# Substitutions in a helical minibinder against a cupin

A tryptophan, the largest of the side chains, sits on a β-strand of the target, a cupin from the Bacteroidota/Chlorobiota group, with phenylalanines and isoleucines on the strands around it. A 72-residue minibinder was varied against this protein, and each mutant was compared with the parent, meaning the best design up to that point. Every structure, gain, loss and neutral effect described here was computed, not measured.

Target sequence: MKNNLFERPQDLNDKFEHFLTLFPDNIESENYNDSDENKSGIQIERIISAGHITPEGRWLEQEKNEWVILIKGNADILFFDESKFLLNAGDHLFIPAGVKHRVTKTSSDPECIWLAVHFKS

Starting binder: HSSSSSSASSLSLEELQEEFQEEFQELPEEFGEKLKEAQANGESDEVINDLVEEFIEELMELMEKFREKLNQ

Predicted complex (target, then binder):
């Protein structure tokens, strides 16, 4: 593959979050199907974050299921039911579609590198 | 037993999703161990990229198999 998980854009300075698509949906039904939810296969992206958090009072909620693994750094994720997960490199978490959550910490030294897999139920 | 064995049985979508999650749990654990060992050995970024690429390929193969079952 031509992509490098550790290659970061040079213009990222402060608290930030950066997304790189490693694998788009592998379904390209340019066919007719208007209910081509089949295009909603797996999408895989690499995320770099350093110090970025979901602001207090805000909650993330996604249409797709997400499975995420932390490759580097450490981070905290808080679910709306007050469950809190402290992640280190190698730790992973399943975030079901529609479940409210917040990123409450991402390390800056080292920066966090995540691999995220998105898929529909 | 009252049910006939449907050897080419179509698993329900729910059952296939459970199989996917079970396999998915084992893949991350194995990947995490390889990643940790590569980092401990001071392996290059290229080696780590190859581990991730292999992991992605395995996941995509599982997803392709899952889709084929749905279509057949």
């Amino acid at each position: 593959m031509k992509n490098n998980l550790f290659e970061r854009p040079q213009d990222l300075n402060d608290k930030f979050e950066h997304f790189l698509t490693l694998f788009p949906d592998n379904i390209e039904s340019e066919n007719y199907n208007d209910s081509d939810e089949n295009k909603s296969g797996i999408q895989i992206e690499r995320i770099i974050s350093a110090g970025h958090i979901t602001p207090e009072g805000r909650w993330l909620e996604q249409e797709k299921n997400e499975w995420v693994i932390l490759i580097k750094g450490n981070a905290d994720i808080l679910f709306f039911d007050e469950s809190k997960f402290l992640l280190n490199a190698g730790d992973h978490l399943f975030i079901p579609a529609g479940v409210k959550h917040r990123v409450t910490k991402t390390s800056s030294d080292p920066e966090c590198i995540w691999l995220a897999v998105h898929f529909k139920s | 037993h009252s049910s006939s064995s449907s050897s080419a049985s179509s698993l329900s979508l729910e059952e296939l999703q459970e199989e996917f999650q079970e396999e998915f749990q084992e893949l991350p654990e194995e990947f995490g161990e390889k990643l940790k060992e590569a980092q401990a050995n001071g392996e290059s970024d290229e080696v780590i990229n190859d581990l991730v690429e292999e992991f992605i390929e395995e996941l995509m193969e599982l997803m392709e198999k899952f889709r084929e079952k749905l279509n057949q």

## 1. P28G

P28G was predicted to be strongly beneficial. The starting design, with Pro28 in helix 2, had no reliable binding pose, whereas the mutant docked with Gly28 just grazing the target's Trp67 and His92. So slight a contact hardly explained the gain. Proline lacks a backbone NH and disrupts helices, so its removal may have let helix 2 settle against the strands. This mutant became the parent.

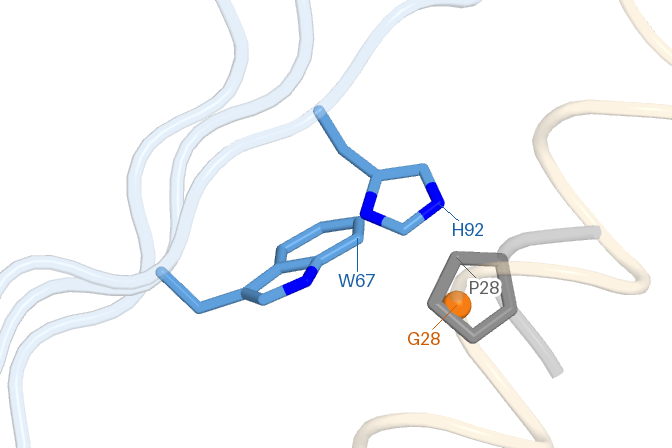
P28G near the target's Trp67 and His92, with the old side chain in gray, the new one in orange and target residues in blue. Each close-up shows one of several predicted models, with close polar atoms joined by dashes; some don't hold up in repeat predictions, and the text doesn't count them.

## 2. F24Y

F24Y was expected to reduce affinity sharply. Phe24, in helix 2, had rested against the target's Trp67, Val117 and Phe119, and with tyrosine there the model found no dependable pose. The added hydroxyl probably faced a nonpolar surface that could not replace its hydrogen bonds to water.

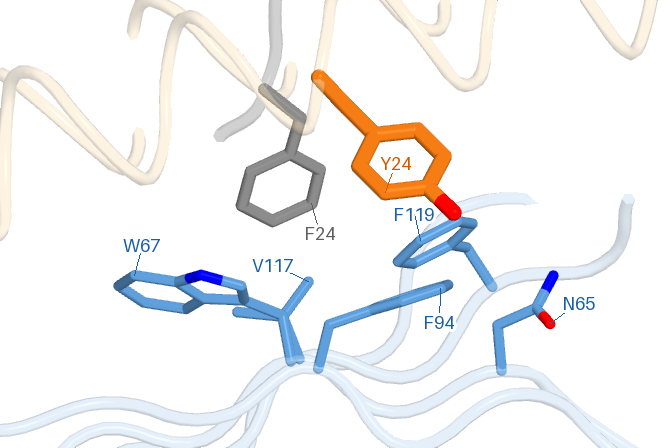
F24Y with the target's Asn65, Trp67, Phe94, Val117 and Phe119.

## 3. F20Y

F20Y brought a large predicted loss. One helical turn before Phe24, the binder's Phe20 had packed against the target's Phe119, while Tyr20 only brushed that ring and Ile42. The hydroxyl may have kept the ring from seating closely, and the parent was retained.

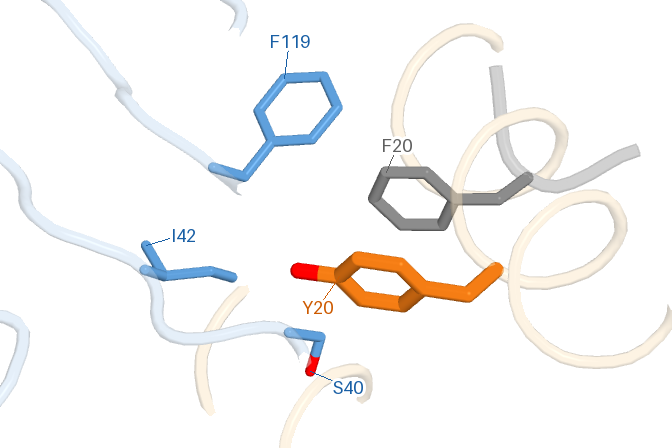
F20Y beside the target's Ser40, Ile42 and Phe119.

## 4. L35G

The L35G mutant was expected to be a much weaker binder. Leu35, farther along helix 2, had covered the target's Ile71 and Gly90, and the mutant could not be placed with confidence. Glycine offers no side chain to fill that space and also loosens helices, and either could have contributed.

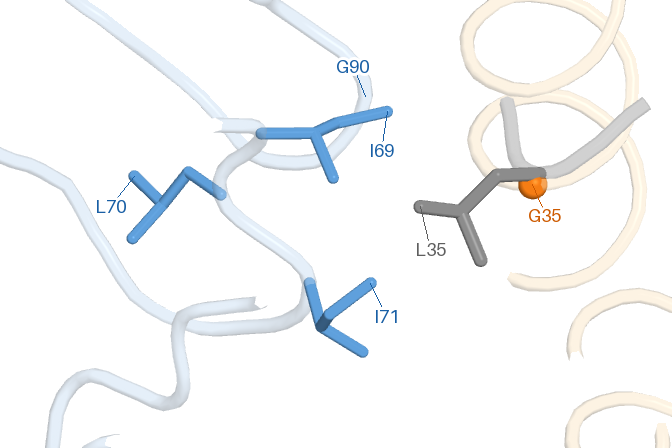
L35G, laid onto the parent's pose, with the target's Ile69, Leu70, Ile71 and Gly90.

## 5. I56Y+L59I

I56Y+L59I was computed to be highly unfavorable. In helix 3 of the parent, Ile56 had contacted the target's Ile44, and Leu59 had lain across Ile42, Ile44 and Val117. The mutant's pose shifted, leaving Tyr56 only skimming Asn3, Leu22 and Asn26, and Ile59 skimming Ile44 and Leu115. A close aliphatic fit seemed to have been broken, though neither substitution could be blamed individually.

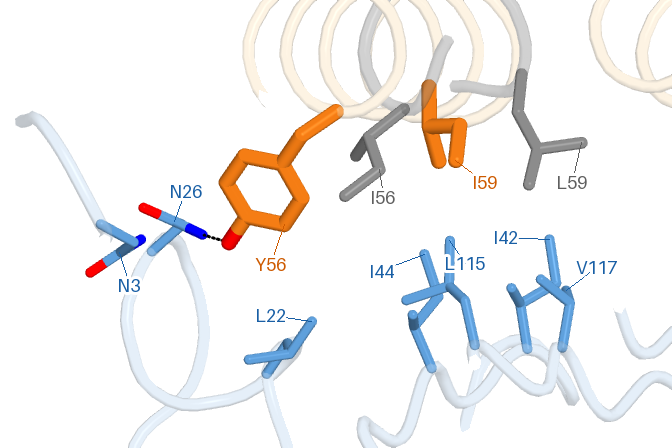
I56Y+L59I among the target's Asn3, Leu22, Asn26, Ile42, Ile44, Leu115 and Val117.

## 6. E29A+L35E

E29A+L35E was predicted to be severely deleterious, and no credible pose remained. The binder's Glu29 had made only marginal contact with the target's His92, whereas Leu35 had packed against Ile71 and Gly90. A carboxylate on that nonpolar patch was the likelier cause, but the two substitutions were not tested separately.

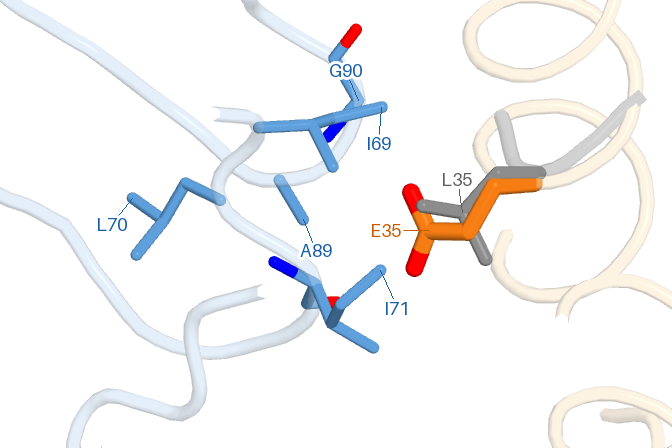
L35E with the target's Ile69, Leu70, Ile71, Ala89 and Gly90.

## 7. N49G

A large loss was predicted for N49G. Asn49, in helix 3, had lain along the target's N-terminal loop at Asn4, Leu5 and Phe6 and hydrogen-bonded to the Leu5 backbone. Gly49 kept only faint contact with Leu5 and Phe6. A new salt bridge from the binder's Asp45 to the target's Lys72 did not compensate, which suggested that the amide was an important anchor.

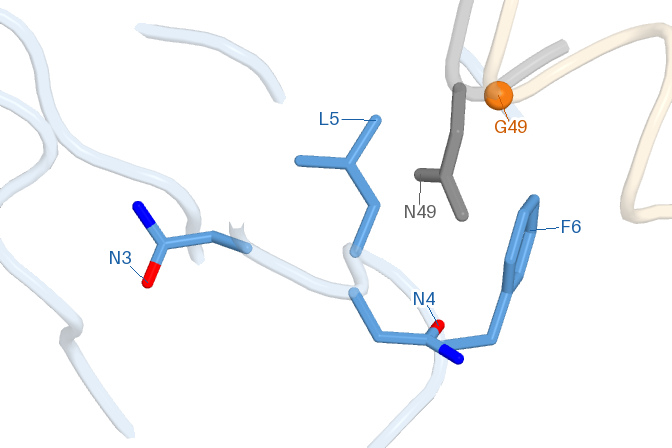
N49G next to the target's Asn3, Asn4, Leu5 and Phe6.

## 8. L59Y

L59Y was expected to lower affinity greatly. The binder's Leu59 had fitted against the target's Ile42, Ile44 and Val117, and tyrosine left the complex without a trustworthy pose. A long, flat ring with a polar tip was probably a poor match for these three branched side chains.

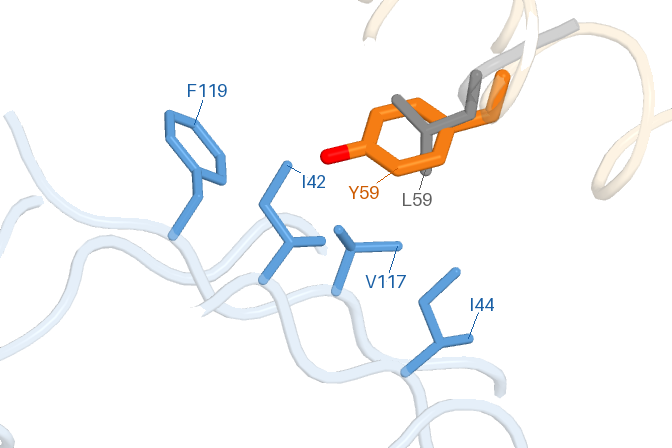
L59Y facing the target's Ile42, Ile44, Val117 and Phe119.

## 9. Q17E

Q17E was computed to be very unfavorable. Gln17, in helix 2, had packed against the target's last residue, Ser121, and hydrogen-bonded to its backbone. Glu17 scarcely reached it, although the binder's Phe31 gained contact with the target's Trp67. Glutamate has glutamine's shape but cannot donate a side-chain hydrogen bond, and its charge may also have been repelled by the target's C-terminus.

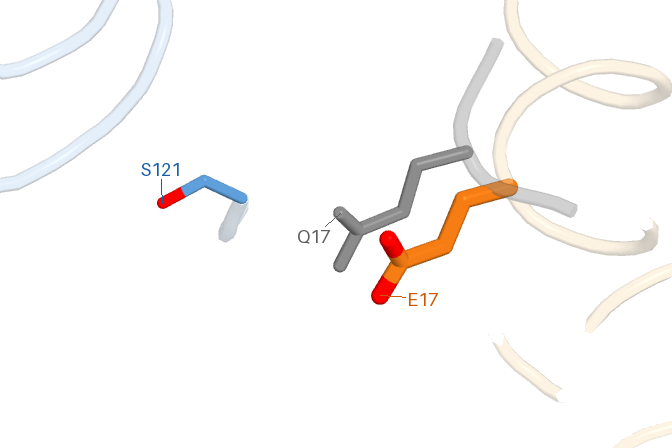
Q17E beside the target's Ser121.

## 10. Q21H+E29P

Q21H+E29P gave a large predicted loss. His21 kept Gln21's contact with the target's Phe94 and added Phe119, while Pro29 pressed on His92, which Glu29 had only grazed. The binder's Gln17, Phe20 and Gln39 also picked up contacts, but its Phe24 lost the target's Phe119, and its Leu59 lost Ile42 and Val117. The new packing apparently could not replace these central contacts. Proline may have distorted helix 2, but its effect was not isolated.

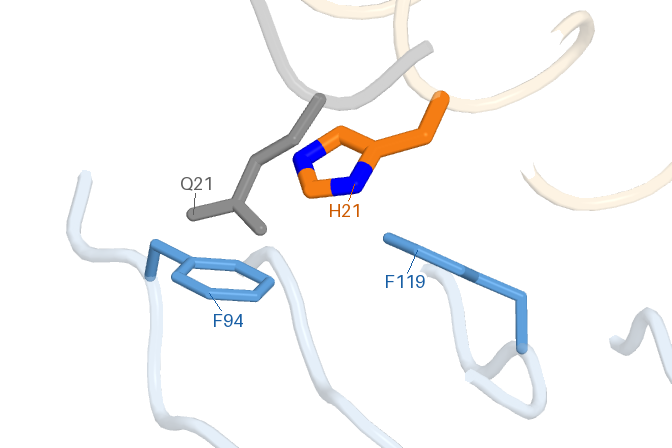
Q21H with the target's Phe94 and Phe119.

## 11. F20I

F20I was predicted to be strongly deleterious. The binder's Phe20 had met the target's Phe119 ring to ring, and the isoleucine mutant had no convincing pose. Taken with F20Y, this suggested that neither hydrophobicity nor aromaticity alone sufficed, and that the position suited a plain phenyl ring.

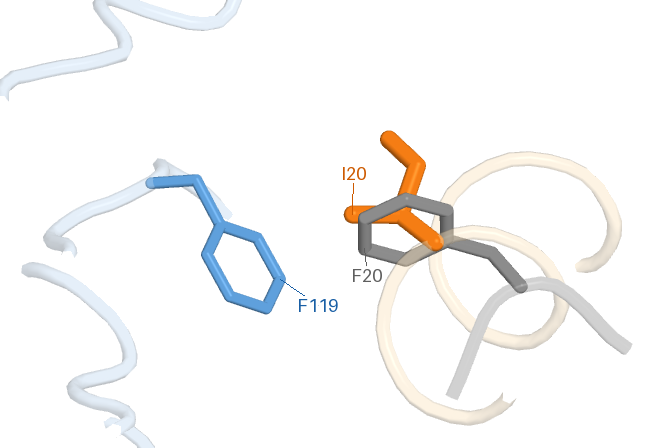
F20I near the target's Phe119.

## 12. N49L

N49L was expected to be a far weaker binder than the parent. Leu49 still packed against the target's Asn4 and Leu5, but Asn49's hydrogen bond to the Leu5 backbone and its contact with Phe6 were gone. Leucine is close to asparagine in size, so the loop seemed to need a polar partner more than bulk.

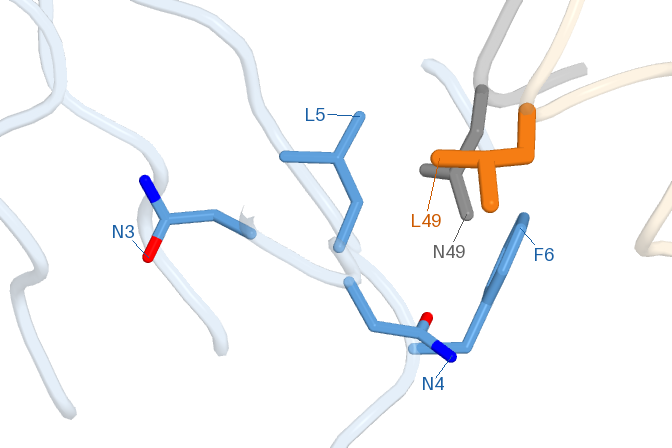
N49L along the target's Asn3, Asn4, Leu5 and Phe6.

## 13. L35V

L35V was expected to enhance affinity. Val35 kept both of leucine's contacts, with the target's Ile71 and Gly90, and the binder's Phe31 gained packing against the target's Trp67. The shorter side chain may have let helix 2 sit closer while still covering the nonpolar patch, as glycine and glutamate could not. This mutant became the parent, carrying P28G+L35V.

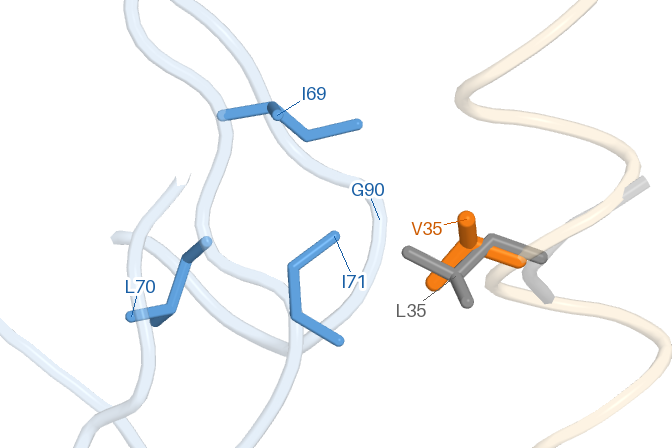
L35V with the target's Ile69, Leu70, Ile71 and Gly90.

## 14. N49A

N49A was computed to be unfavorable. In the new parent, Asn49 had contacted the target's Asn4 and hydrogen-bonded to the Leu5 backbone, while Ala49 packed only against Phe6. The salt bridge between the binder's Asp45 and the target's Lys72 appeared again without rescuing the mutant. Glycine, leucine and alanine had all given up the same hydrogen bond, making it the likeliest common cause.

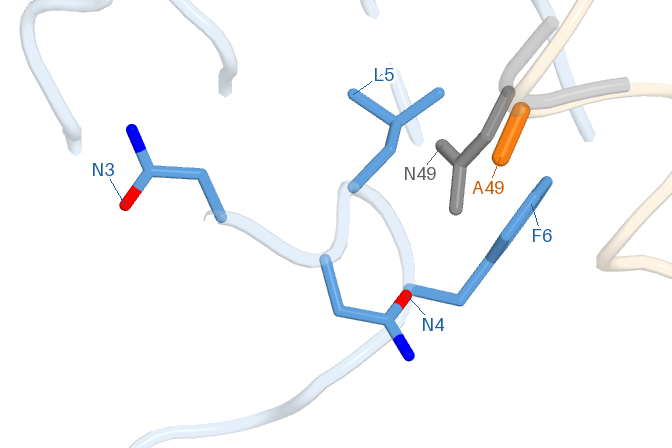
N49A beside the target's Asn3, Asn4, Leu5 and Phe6.

## 15. F24W

F24W was predicted to be deleterious. Trp24 met the same target residues as Phe24, namely Trp67, Val117 and Phe119, and the binder's Met63 gained contact with Ser40. However, the binder's Gln17 lost its hydrogen bond and packing with Ser121, and its Lys36 no longer packed against Asp91. The larger ring probably displaced helix 2, so that, as with tyrosine, adding to phenylalanine spoiled the fit.

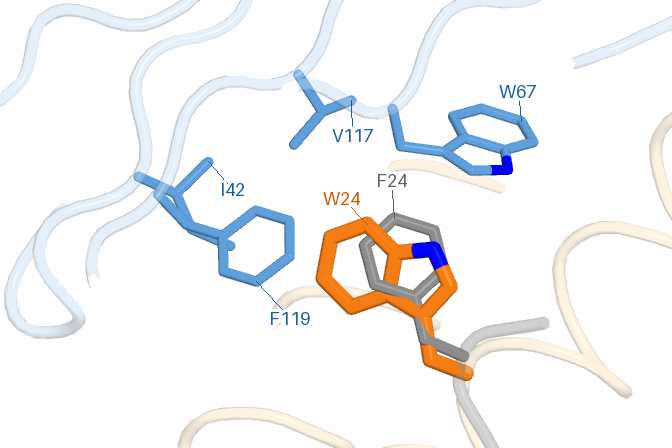
F24W with the target's Ile42, Trp67, Val117 and Phe119.

## 16. L59F

L59F came with a large predicted loss. Phe59 touched the target's Ile42, Ile44 and Val117, where Leu59 in this parent had touched Ile42 and Val117, but the binder's Gln17 again lost its hold on Ser121. Since phenylalanine fared badly without tyrosine's hydroxyl, ring bulk itself seemed the problem, perhaps by propping the binder away from the strands.

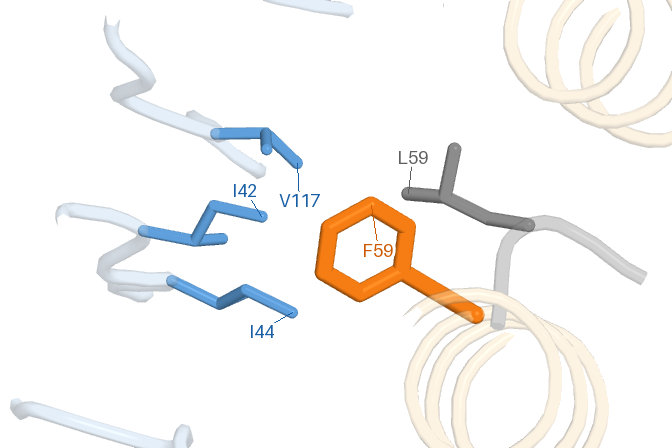
L59F against the target's Ile42, Ile44 and Val117.

## 17. E53Q+M63H

E53Q+M63H was computed to be favorable. In helix 3, Glu53 had lightly touched the target's Asn3, and Gln53 brushed both Lys2 and Asn3. His63 packed against the target's Ile42, just as Met63 had. These small differences did not explain the gain, and neither substitution could be credited alone. Both were carried into the new parent.

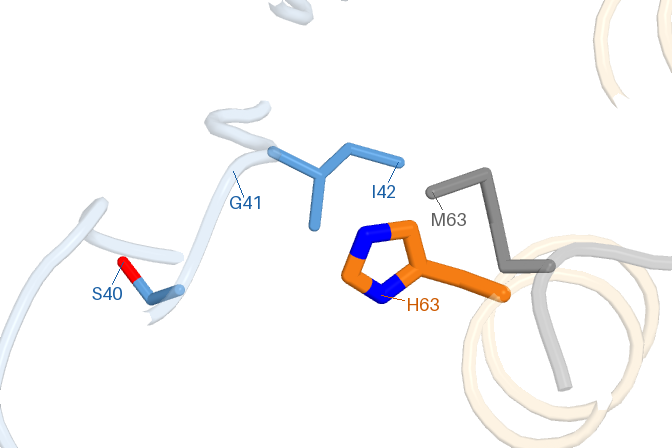
M63H near the target's Ser40, Gly41 and Ile42.

## 18. D45E

D45E was predicted to be neutral. Asp45, in helix 3, had packed against the target's Phe6 and formed a salt bridge with Lys72, and the longer Glu45 kept only the packing. The ion pair therefore seemed to contribute little, as is common when charges remain exposed to water. The parent was kept.

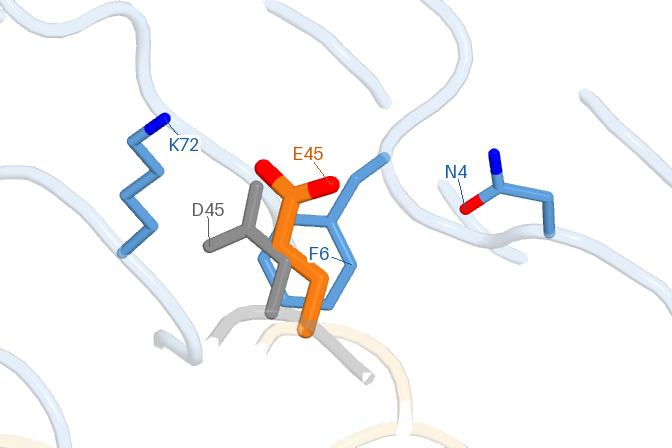
D45E with the target's Asn4, Phe6 and Lys72.

## What the predictions favor

The best design was mutant 17, carrying P28G+L35V+E53Q+M63H. It had a confidently modelled interface and was expected to be a much stronger binder than the starting design.

Final binder: HSSSSSSASSLSLEELQEEFQEEFQELGEEFGEKVKEAQANGESDEVINDLVQEFIEELMELHEKFREKLNQ

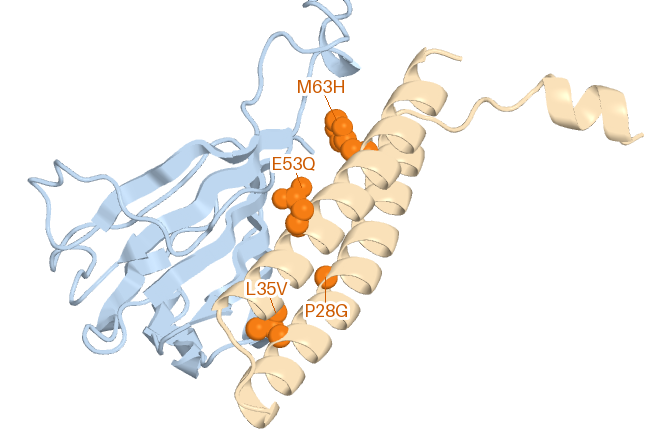
The final complex, with the target in pale blue, the binder in pale orange and the side chains that differ from the start as orange spheres.

The predictions favored two helices laying closely sized nonpolar side chains across the target's strands. On helix 2, phenylalanine was preferred at position 20, against the target's Phe119, and at 24, against Trp67, Val117 and Phe119. Valine suited position 35, over Ile71 and Gly90, and glycine did far better than proline at 28. On helix 3, leucine suited position 59, against Ile42 and Val117. The binder's Phe31, Val52 and Phe55 extended this surface but were never varied.

At the edges, the predictions favored neutral amides able to hydrogen-bond to the target's backbone: Gln17 to Ser121, and Asn49 to Asn3 and Leu5. The binder's Gln53 and His63 were supported only as a pair, and its salt bridge to the target's Lys72 appeared dispensable.

The changes to avoid, by these computations, were hydroxyls or larger rings in the nonpolar core, isoleucine at 20, glycine and probably charge at 35, and loss of either amide. Extra contacts at one position were a poor bargain when they came with the loss of an anchor elsewhere.